Side-chain swaps in a minibinder against a Bacteroidota single-stranded DNA-binding protein

The target is a single-stranded DNA-binding protein from Bacteroidota.

Target sequence: MKIKVEEGLDKPFLTDGRHTVEITQIDEGTSEYKGIPYFACRMENEEGFVTQRFYSSPAGMPIILNLCQAAGVKVSADDELDTNKLKGKQVSIEVGDYTYNDPETGNERTLKQASNFEPVR

Starting binder: SILDEIANAKSIKELFRLMVQYVRQVEKNGSGKSLSEIIDELKSAALRALERNADYYSDKEVKLVKAIFDDAIDPELARQSIQGAHNYFANQ

Predicted starting complex, target first:
């Protein structure tokens, strides 16, 4: 007998540490608190996944540049990124905990984050 | 000290490399400093480098450094942006 055992139909989160992943899905939005534009990358391999937001703010830009360079995606001569070019790219990521105060509630929250991107080698 | 080296850095690549080095050193030593304190120290040193060695930094580079510290109200975002910038410039 085959039964559906996972609600949400998803993999576990990646464990802490360095992982080679593929960027499989990109979504766009605005942040809940200040309305800051972002795109979110689903980064996954056979072990699990993590979803990472990349804020289109001056402070977020170095992180986006690091991601693009690691993925082999060039930013155009007009300093424009077509985020769809990231889909299907492989990168090495560091997974760890990120702790912040939720600006809506003031409560401390901890999320899995992907950072410190490197080319796959 | 690494903070003194940061305050005298003469390239964007060296500036971010040293800042990442400082964060790693403080975290390894278990100094008891909060991330917010680490970021404040980095901000002070980096802004001093931009002032002392202004001729070594483009306007775009100056804006980048200031944005990391001025627009990142969350110290963890600043930390990750510093790491991202280091990775980017190290591979130029």
């Amino acid at each position: 007998m085959k039964i559906k055992v996972e609600e949400g139909l998803d993999k576990p989160f990646l464990t802490d540490g360095r992982h080679t992943v593929e960027i499989t899905q990109i979504d766009e939005g605005t942040s809940e608190y200040k309305g800051i534009p972002y795109f979110a990358c689903r980064m996954e391999n056979e072990e699990g996944f993590v979803t990472q937001r990349f804020y289109s703010s001056p402070a977020g830009m170095p992180i986006i540049l690091n991601l693009c360079q690691a993925a082999g995606v060039k930013v155009s001569a007009d300093d424009e990124l077509d985020t769809n070019k990231l889909k299907g790219k492989q990168v090495s990521i560091e997974v760890g905990d990120y702790t912040y105060n939720d600006p809506e509630t003031g409560n401390e929250r901890t999320l899995k984050q992907a950072s410190n991107f490197e080319p796959v080698r | 000290s690494i903070l003194d080296e940061i305050a005298n850095a003469k390239s964007i690549k060296e500036l971010f490399r040293l800042m990442v080095q400082y964060v790693r050193q403080v975290e390894k030593n278990g100094s008891g400093k909060s991330l917010s304190e680490i970021i404040d120290e980095l901000k002070s040193a980096a802004l001093r480098a931009l002032e002392r060695n202004a001729d070594y930094y483009s306007d775009k580079e100056v804006k980048l450094v200031k944005a990391i510290f001025d627009d990142a109200i969350d110290p963890e975002l600043a930390r990750q942006s510093i790491q991202g910038a280091h990775n980017y410039f190290a591979n130029q």

Every structure and every change in binding described here is a computed prediction, and none has been confirmed by measurement.

1. Does swapping the binder's glutamate 76 to serine and glutamine 83 to leucine, both in helix 5, improve recognition of the target? No, predicted recognition worsens, and the starting design remains the current lead. Glu76 rests against the target's Tyr98, which the shorter serine hardly reaches. Leucine cannot keep Gln83's hydrogen bond to the target's Asn116, and the binder's Asn87 also loses hold of the target's Asn66.

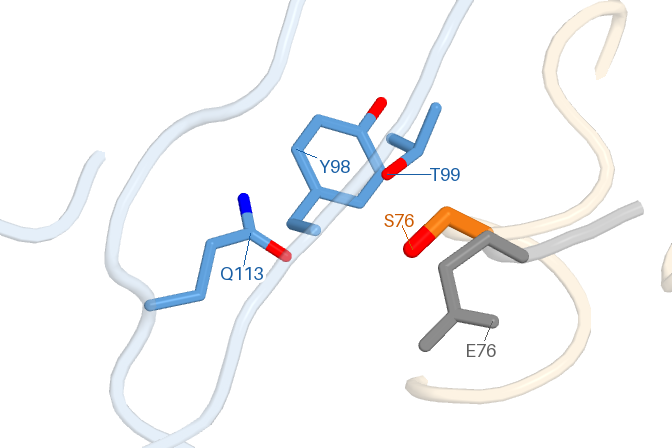
Glutamate 76 to serine near the target's Tyr98 and Gln113, with the old side chain gray, the new one orange and target residues blue. These views use one predicted model apiece and draw its polar contacts as dashes; the text goes by what most predictions agree on, which may be fewer bonds.

2. Would a mutant with serine 81 to alanine and asparagine 91 to arginine bind more tightly or more loosely? More tightly, by prediction, so it becomes the current lead. Ala81 gives up serine's hydrogen bond to the backbone of the target's Ala59 but stays against the target's hydrophobic Ile63. Further along helix 5, Asn91 only grazes the target's Gln69, whereas the long arginine lies against both Gln69 and Pro119. Either swap could supply the gain.

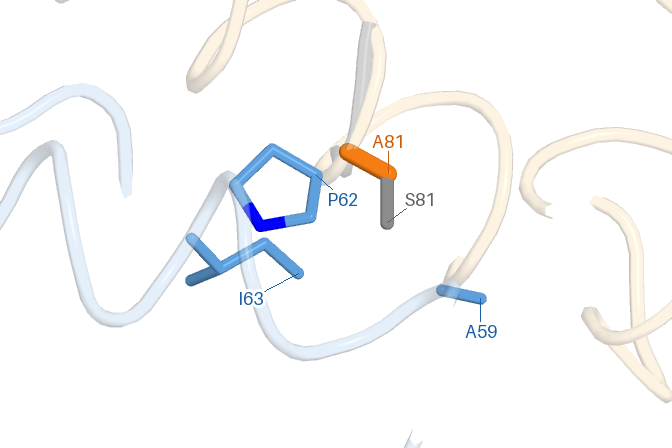
Serine 81 to alanine beside the target's Ala59, Pro62 and Ile63.

3. Imagine the current lead with isoleucine 68 to arginine, leucine 77 to isoleucine and glutamine 83 to methionine. How would its affinity compare? Predicted affinity is far lower, with no reliable bound arrangement, so the swaps are dropped. Ile68, in helix 4, covers the target's Pro62, a nonpolar surface that may suit a charge poorly. Methionine would also forfeit Gln83's hydrogen bond.

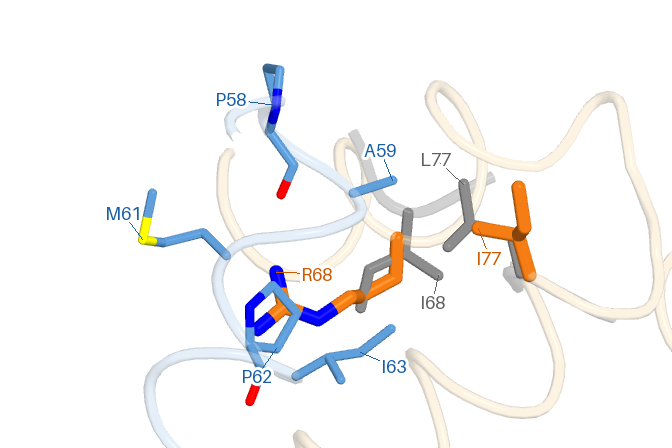
Leucine 77 to isoleucine and isoleucine 68 to arginine, laid onto the earlier design's pose near the target's Pro58, Ala59, Pro62 and Ile63.

4. Does changing leucine 77 to lysine and tyrosine 88 to glutamate impair binding? Yes, predicted binding is severely impaired, and the lead stands. No convincing complex emerges. Tyr88 lies against the target's Leu65 and Gln69, and Leu77 brushes its Ala59 and Ile63. Putting charges beside these largely nonpolar groups, while removing an aromatic ring, is a plausible cause.

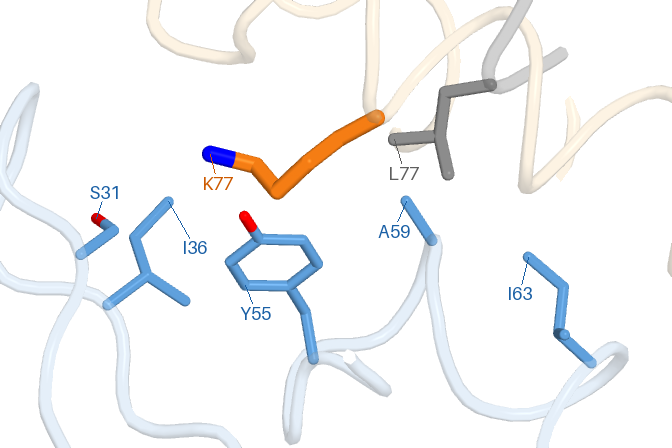
Leucine 77 to lysine near the target's Tyr55, Ala59 and Ile63.

5. Any binding penalty from alanine 81 to valine with glutamine 83 to methionine? Yes, a heavy predicted penalty, and the mutant is set aside without a dependable pose. Branched valine may crowd the spot where Ala81 meets the target's Ile63, though the loss of Gln83's hydrogen-bonding amide could matter just as much.

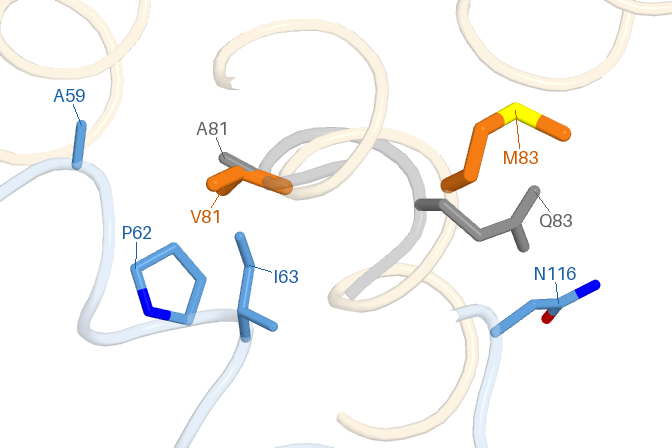
Alanine 81 to valine and glutamine 83 to methionine, laid onto the earlier design's pose near the target's Pro62, Ile63 and Asn116.

6. How about alanine 67 to glutamate and aspartate 71 to glutamate in helix 4: worth it? Probably not; binding is predicted to fall, so neither is kept. Both positions still touch the target's Pro58. However, Asp71 hydrogen-bonds to the target's Ser57 and the backbone of its Ala59, and Glu71 does neither. The extra carbon apparently carries the same charge out of position.

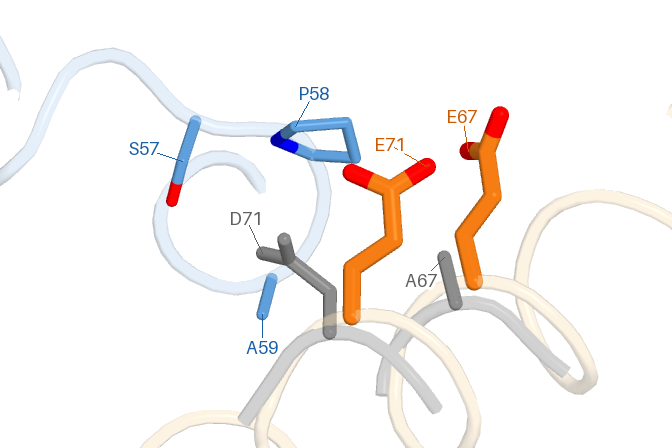
Aspartate 71 to glutamate and alanine 67 to glutamate beside the target's Ser57, Pro58 and Ala59.

7. Do glutamate 76 to asparagine and glutamine 80 to methionine improve recognition? Yes, predicted recognition improves, and this mutant takes the lead. Asn76 keeps the contact with the target's Tyr98 and takes over from Gln80 in hydrogen-bonding to the target's Gln113. Met80 still lies on the target's Ile63 and Ser115. The pair may divide the work well, with an amide facing the polar partner and a greasy chain facing the isoleucine.

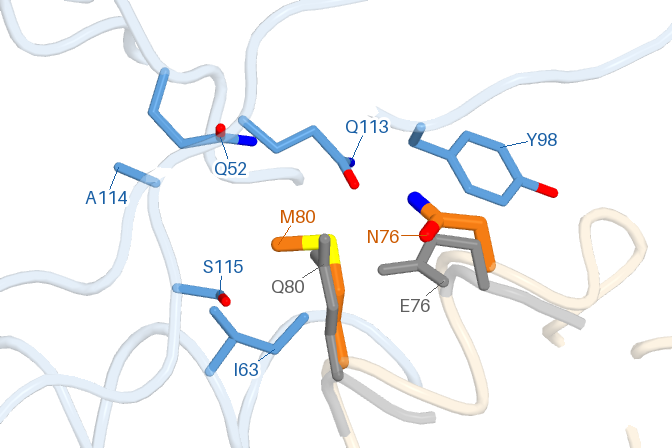
Glutamine 80 to methionine and glutamate 76 to asparagine near the target's Ile63, Tyr98, Gln113 and Ser115.

8. Would methionine 80 to arginine with histidine 86 to asparagine tighten or loosen binding? It loosens in the prediction, so the lead is unchanged. Binder position 86 has no lasting target contact either way. Arg80 keeps methionine's partners and also reaches the target's Gln113, but probably pays for bringing a charge beside the target's Ile63.

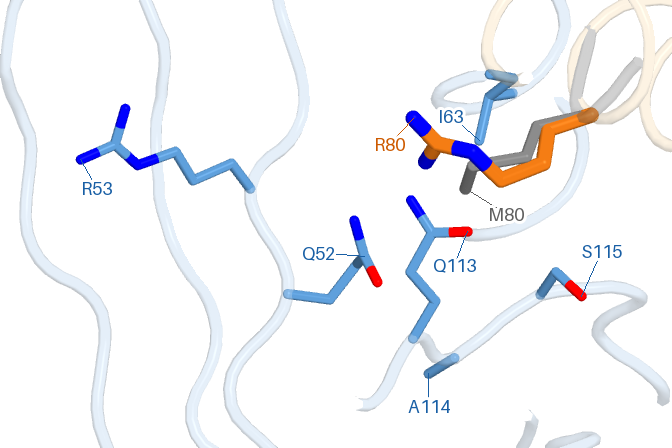
Methionine 80 to arginine near the target's Ile63, Gln113 and Ser115.

9. Imagine a mutant with leucine 35 to tyrosine, isoleucine 68 to methionine and glycine 84 to histidine. How would its affinity compare? It is predicted to be far lower, with no credible pose, and the mutant is discarded. Gly84 sits just off the target's Pro62 and Asn66, where a ring may not fit. Methionine could also disturb Ile68's fit on Pro62, and position 35, away from the interface in helix 3, could affect the fold.

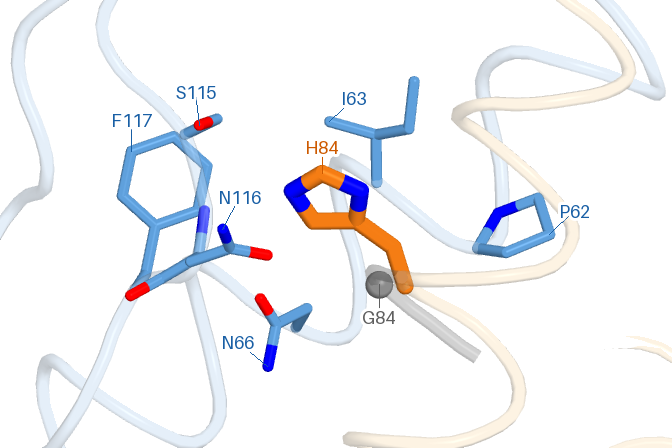
Glycine 84 to histidine near the target's Pro62, Ile63 and Asn66.

10. Do asparagine 76 to serine and glycine 84 to asparagine impair binding? Yes, predicted binding drops sharply, so the lead stays. The complex can no longer be placed with confidence. Serine may be too short to preserve Asn76's bond to the target's Gln113, and position 84 again gains a side chain where space seems scarce.

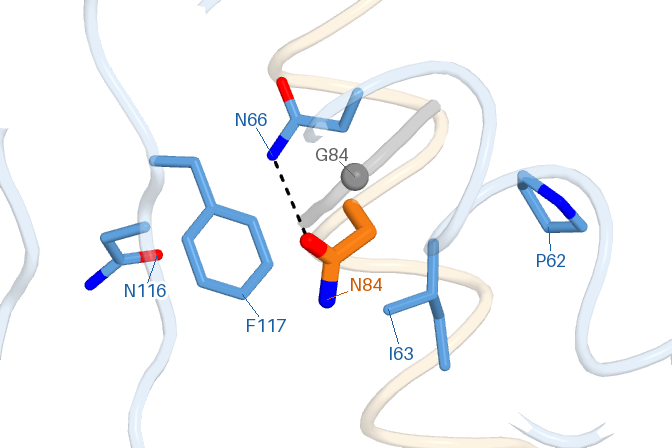
Glycine 84 to asparagine near the target's Pro62, Asn66 and Asn116.

11. Any penalty from leucine 64 to methionine, isoleucine 73 to methionine and alanine 85 to glycine? None; a bonus is predicted, and all three enter the current lead. In the loop before helix 5, Ile73 only skims the target's Lys34, while Met73 finds a hydrophobic partner in the target's Ile36. Position 64 stays on the target's Pro62, and position 85 still just brushes it. The binder's Lys60 also gains a salt bridge to the target's Asp79, while its Asp71 slips off the target's Pro58. No single swap can be credited.

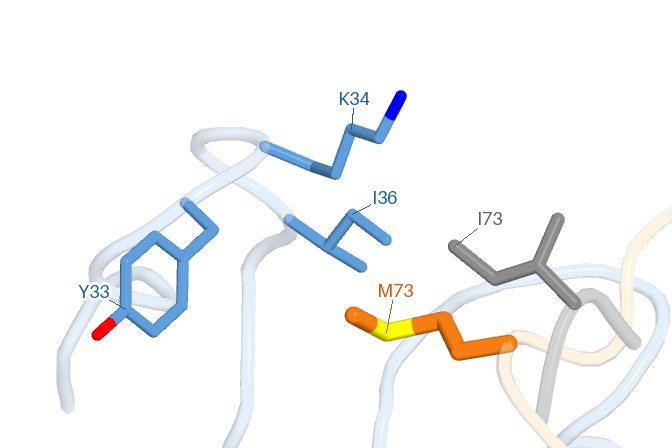
Isoleucine 73 to methionine near the target's Tyr33, Lys34 and Ile36.

12. Is aspartate 4 to glutamate with leucine 77 to histidine worthwhile? Not for binding; little change is expected, and neither is adopted. Position 4, in helix 1, makes no steady contact with the target. His77 sits more firmly against the target's Ala59 than leucine does, but Met73 loses the target's Ile36, so the effects may cancel.

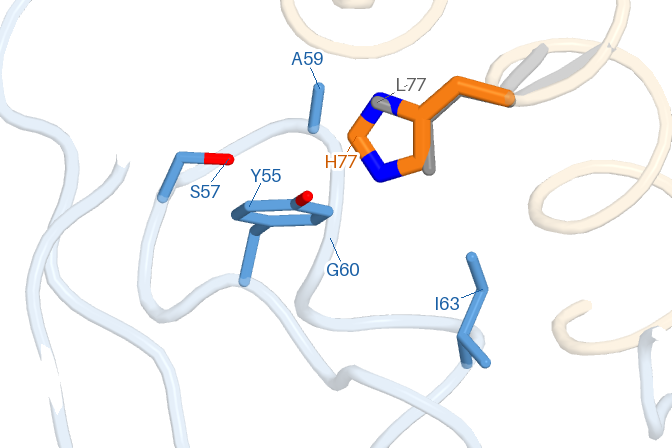
Leucine 77 to histidine near the target's Tyr55, Ala59 and Ile63.

13. Do glycine 84 to aspartate, glycine 85 to phenylalanine and arginine 91 to leucine improve recognition? No, predicted recognition is much worse, with no trustworthy pose, and the lead holds. Both glycines lie near the target's Pro62, so added bulk could push helix 5 away. Leucine may also fall short of Arg91's reach to the target's Gln69 and Pro119.

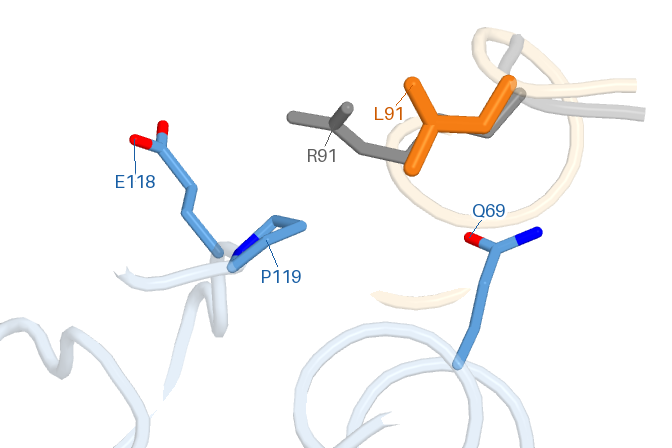
Arginine 91 to leucine, laid onto the earlier design's pose near the target's Gln69, Glu118 and Pro119.

14. Would methionine 73 to aspartate with alanine 81 to phenylalanine bind more tightly or more loosely? More loosely, the prediction says, so both are left behind. The binder shifts on the target. Asp73 trades the target's Ile36 for hydrogen bonds to its Ser31 and the backbone of Tyr33 and Lys34, but comes near the like charge of its Glu32. Phe81 leaves the target's Pro62 and Ile63 for Tyr55, Ala59 and Gly60. The new contacts apparently fail to repay the losses, which include Ile68's packing and the hydrogen bonds of the binder's Asp74 and Asn76.

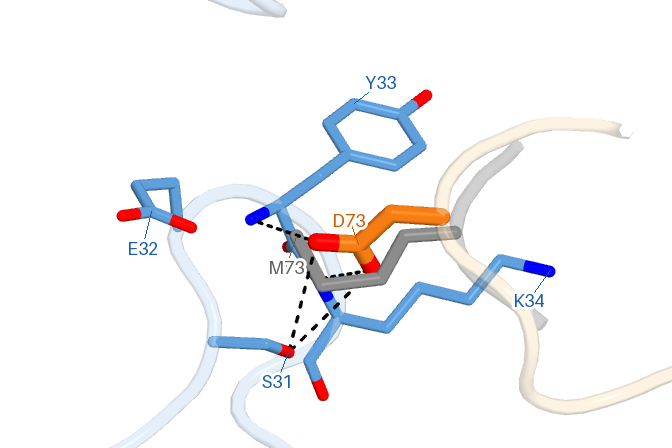
Methionine 73 to aspartate, with the old binder laid onto the new pose, beside the target's Ser31, Glu32, Tyr33 and Lys34.

15. Imagine asparagine 76 to phenylalanine, leucine 77 to isoleucine and asparagine 87 to leucine together. How would affinity compare? It is predicted to be far below that of the current lead, which stays. Asn87 hydrogen-bonds to the target's Asn66, Asn116 and Phe117 backbone, whereas the similarly sized leucine can only touch the two asparagines. Phe76 likewise meets the target's Gln113 without bonding, and Ile77 remains marginal. Filling the space seems a poor substitute for pairing these polar groups.

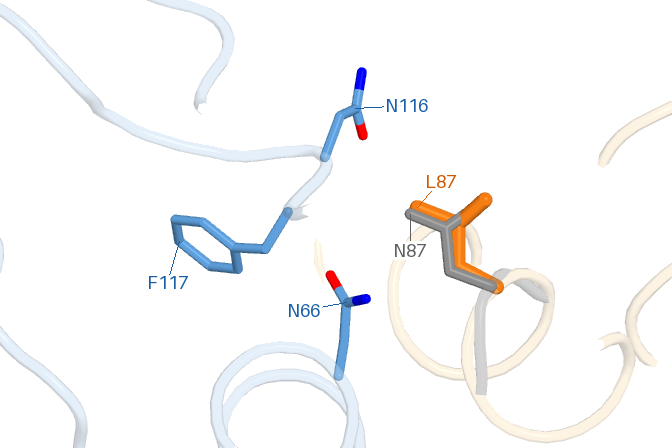
Asparagine 87 to leucine among the target's Asn66, Asn116 and Phe117.

16. Do alanine 72 to glycine, asparagine 87 to histidine and tyrosine 88 to glutamine impair binding? Yes, greatly by prediction; no firm pose is found, and none is carried forward. Histidine may not reproduce the geometry of Asn87's bonds, and glutamine lacks the ring that Tyr88 lays on the target's Leu65. Ala72 hardly meets the target, though glycine could loosen its loop.

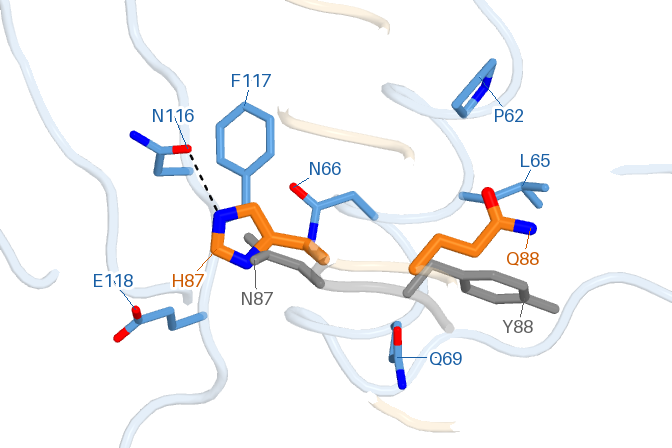
Asparagine 87 to histidine and tyrosine 88 to glutamine near the target's Leu65, Asn66, Gln69 and Asn116.

17. Any penalty from serine 34 to threonine and aspartate 55 to glutamate? None is predicted, and no bonus either, so the lead is retained. These conservative swaps, in a loop and in helix 3, make no steady target contact before or after.

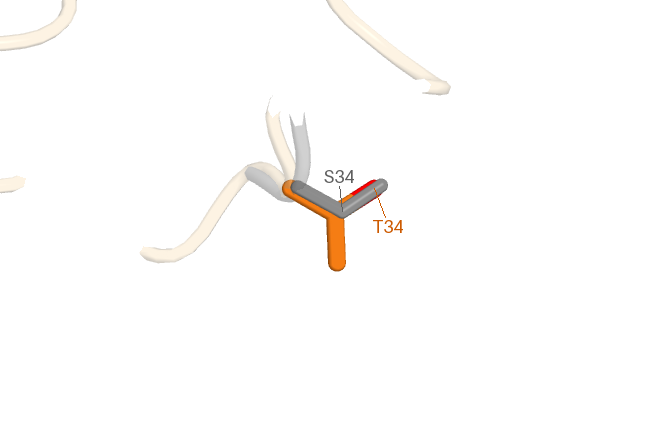
Serine 34 to threonine, with no target residue close enough to be drawn.

The best design overall is mutant 11, which also carries the swaps of mutants 2 and 7. It has a confidently modelled interface and is predicted to bind far better than the start.

Final binder: SILDEIANAKSIKELFRLMVQYVRQVEKNGSGKSLSEIIDELKSAALRALERNADYYSDKEVKMVKAIFDDAMDPNLARMAIQGGHNYFARQ

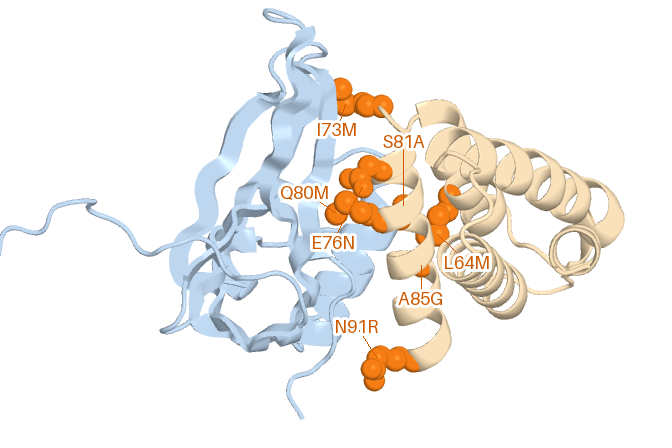
The whole final complex, with the target pale blue, the binder pale orange and side chains that differ from the start as orange spheres.

So what does this target want? The predictions favor nonpolar cover for its Pro58, Pro62 and Ile63, supplied by the binder's Met64, Ala67, Ile68, Met80 and small Ala81. At the edges, they favor the binder's Met73 on Ile36, the ring of Tyr88 on Leu65 and Gln69, and the long Arg91 on Gln69 and Pro119.

They also favor well-placed polar partners. The binder's Asn76, Gln83 and Asn87 offer amides to the target's Gln113, Asn116 and Asn66, while its Asp74 bonds to the target's Tyr98 and its Lys60 pairs with the target's Asp79.

Since the swaps come in groups, the cautions are inferences too. The predictions lean against nonpolar replacements for those amides, charges at binder positions 68, 80 and 88, a longer acid at 71, bulk at 81, and any side chain added to Gly84.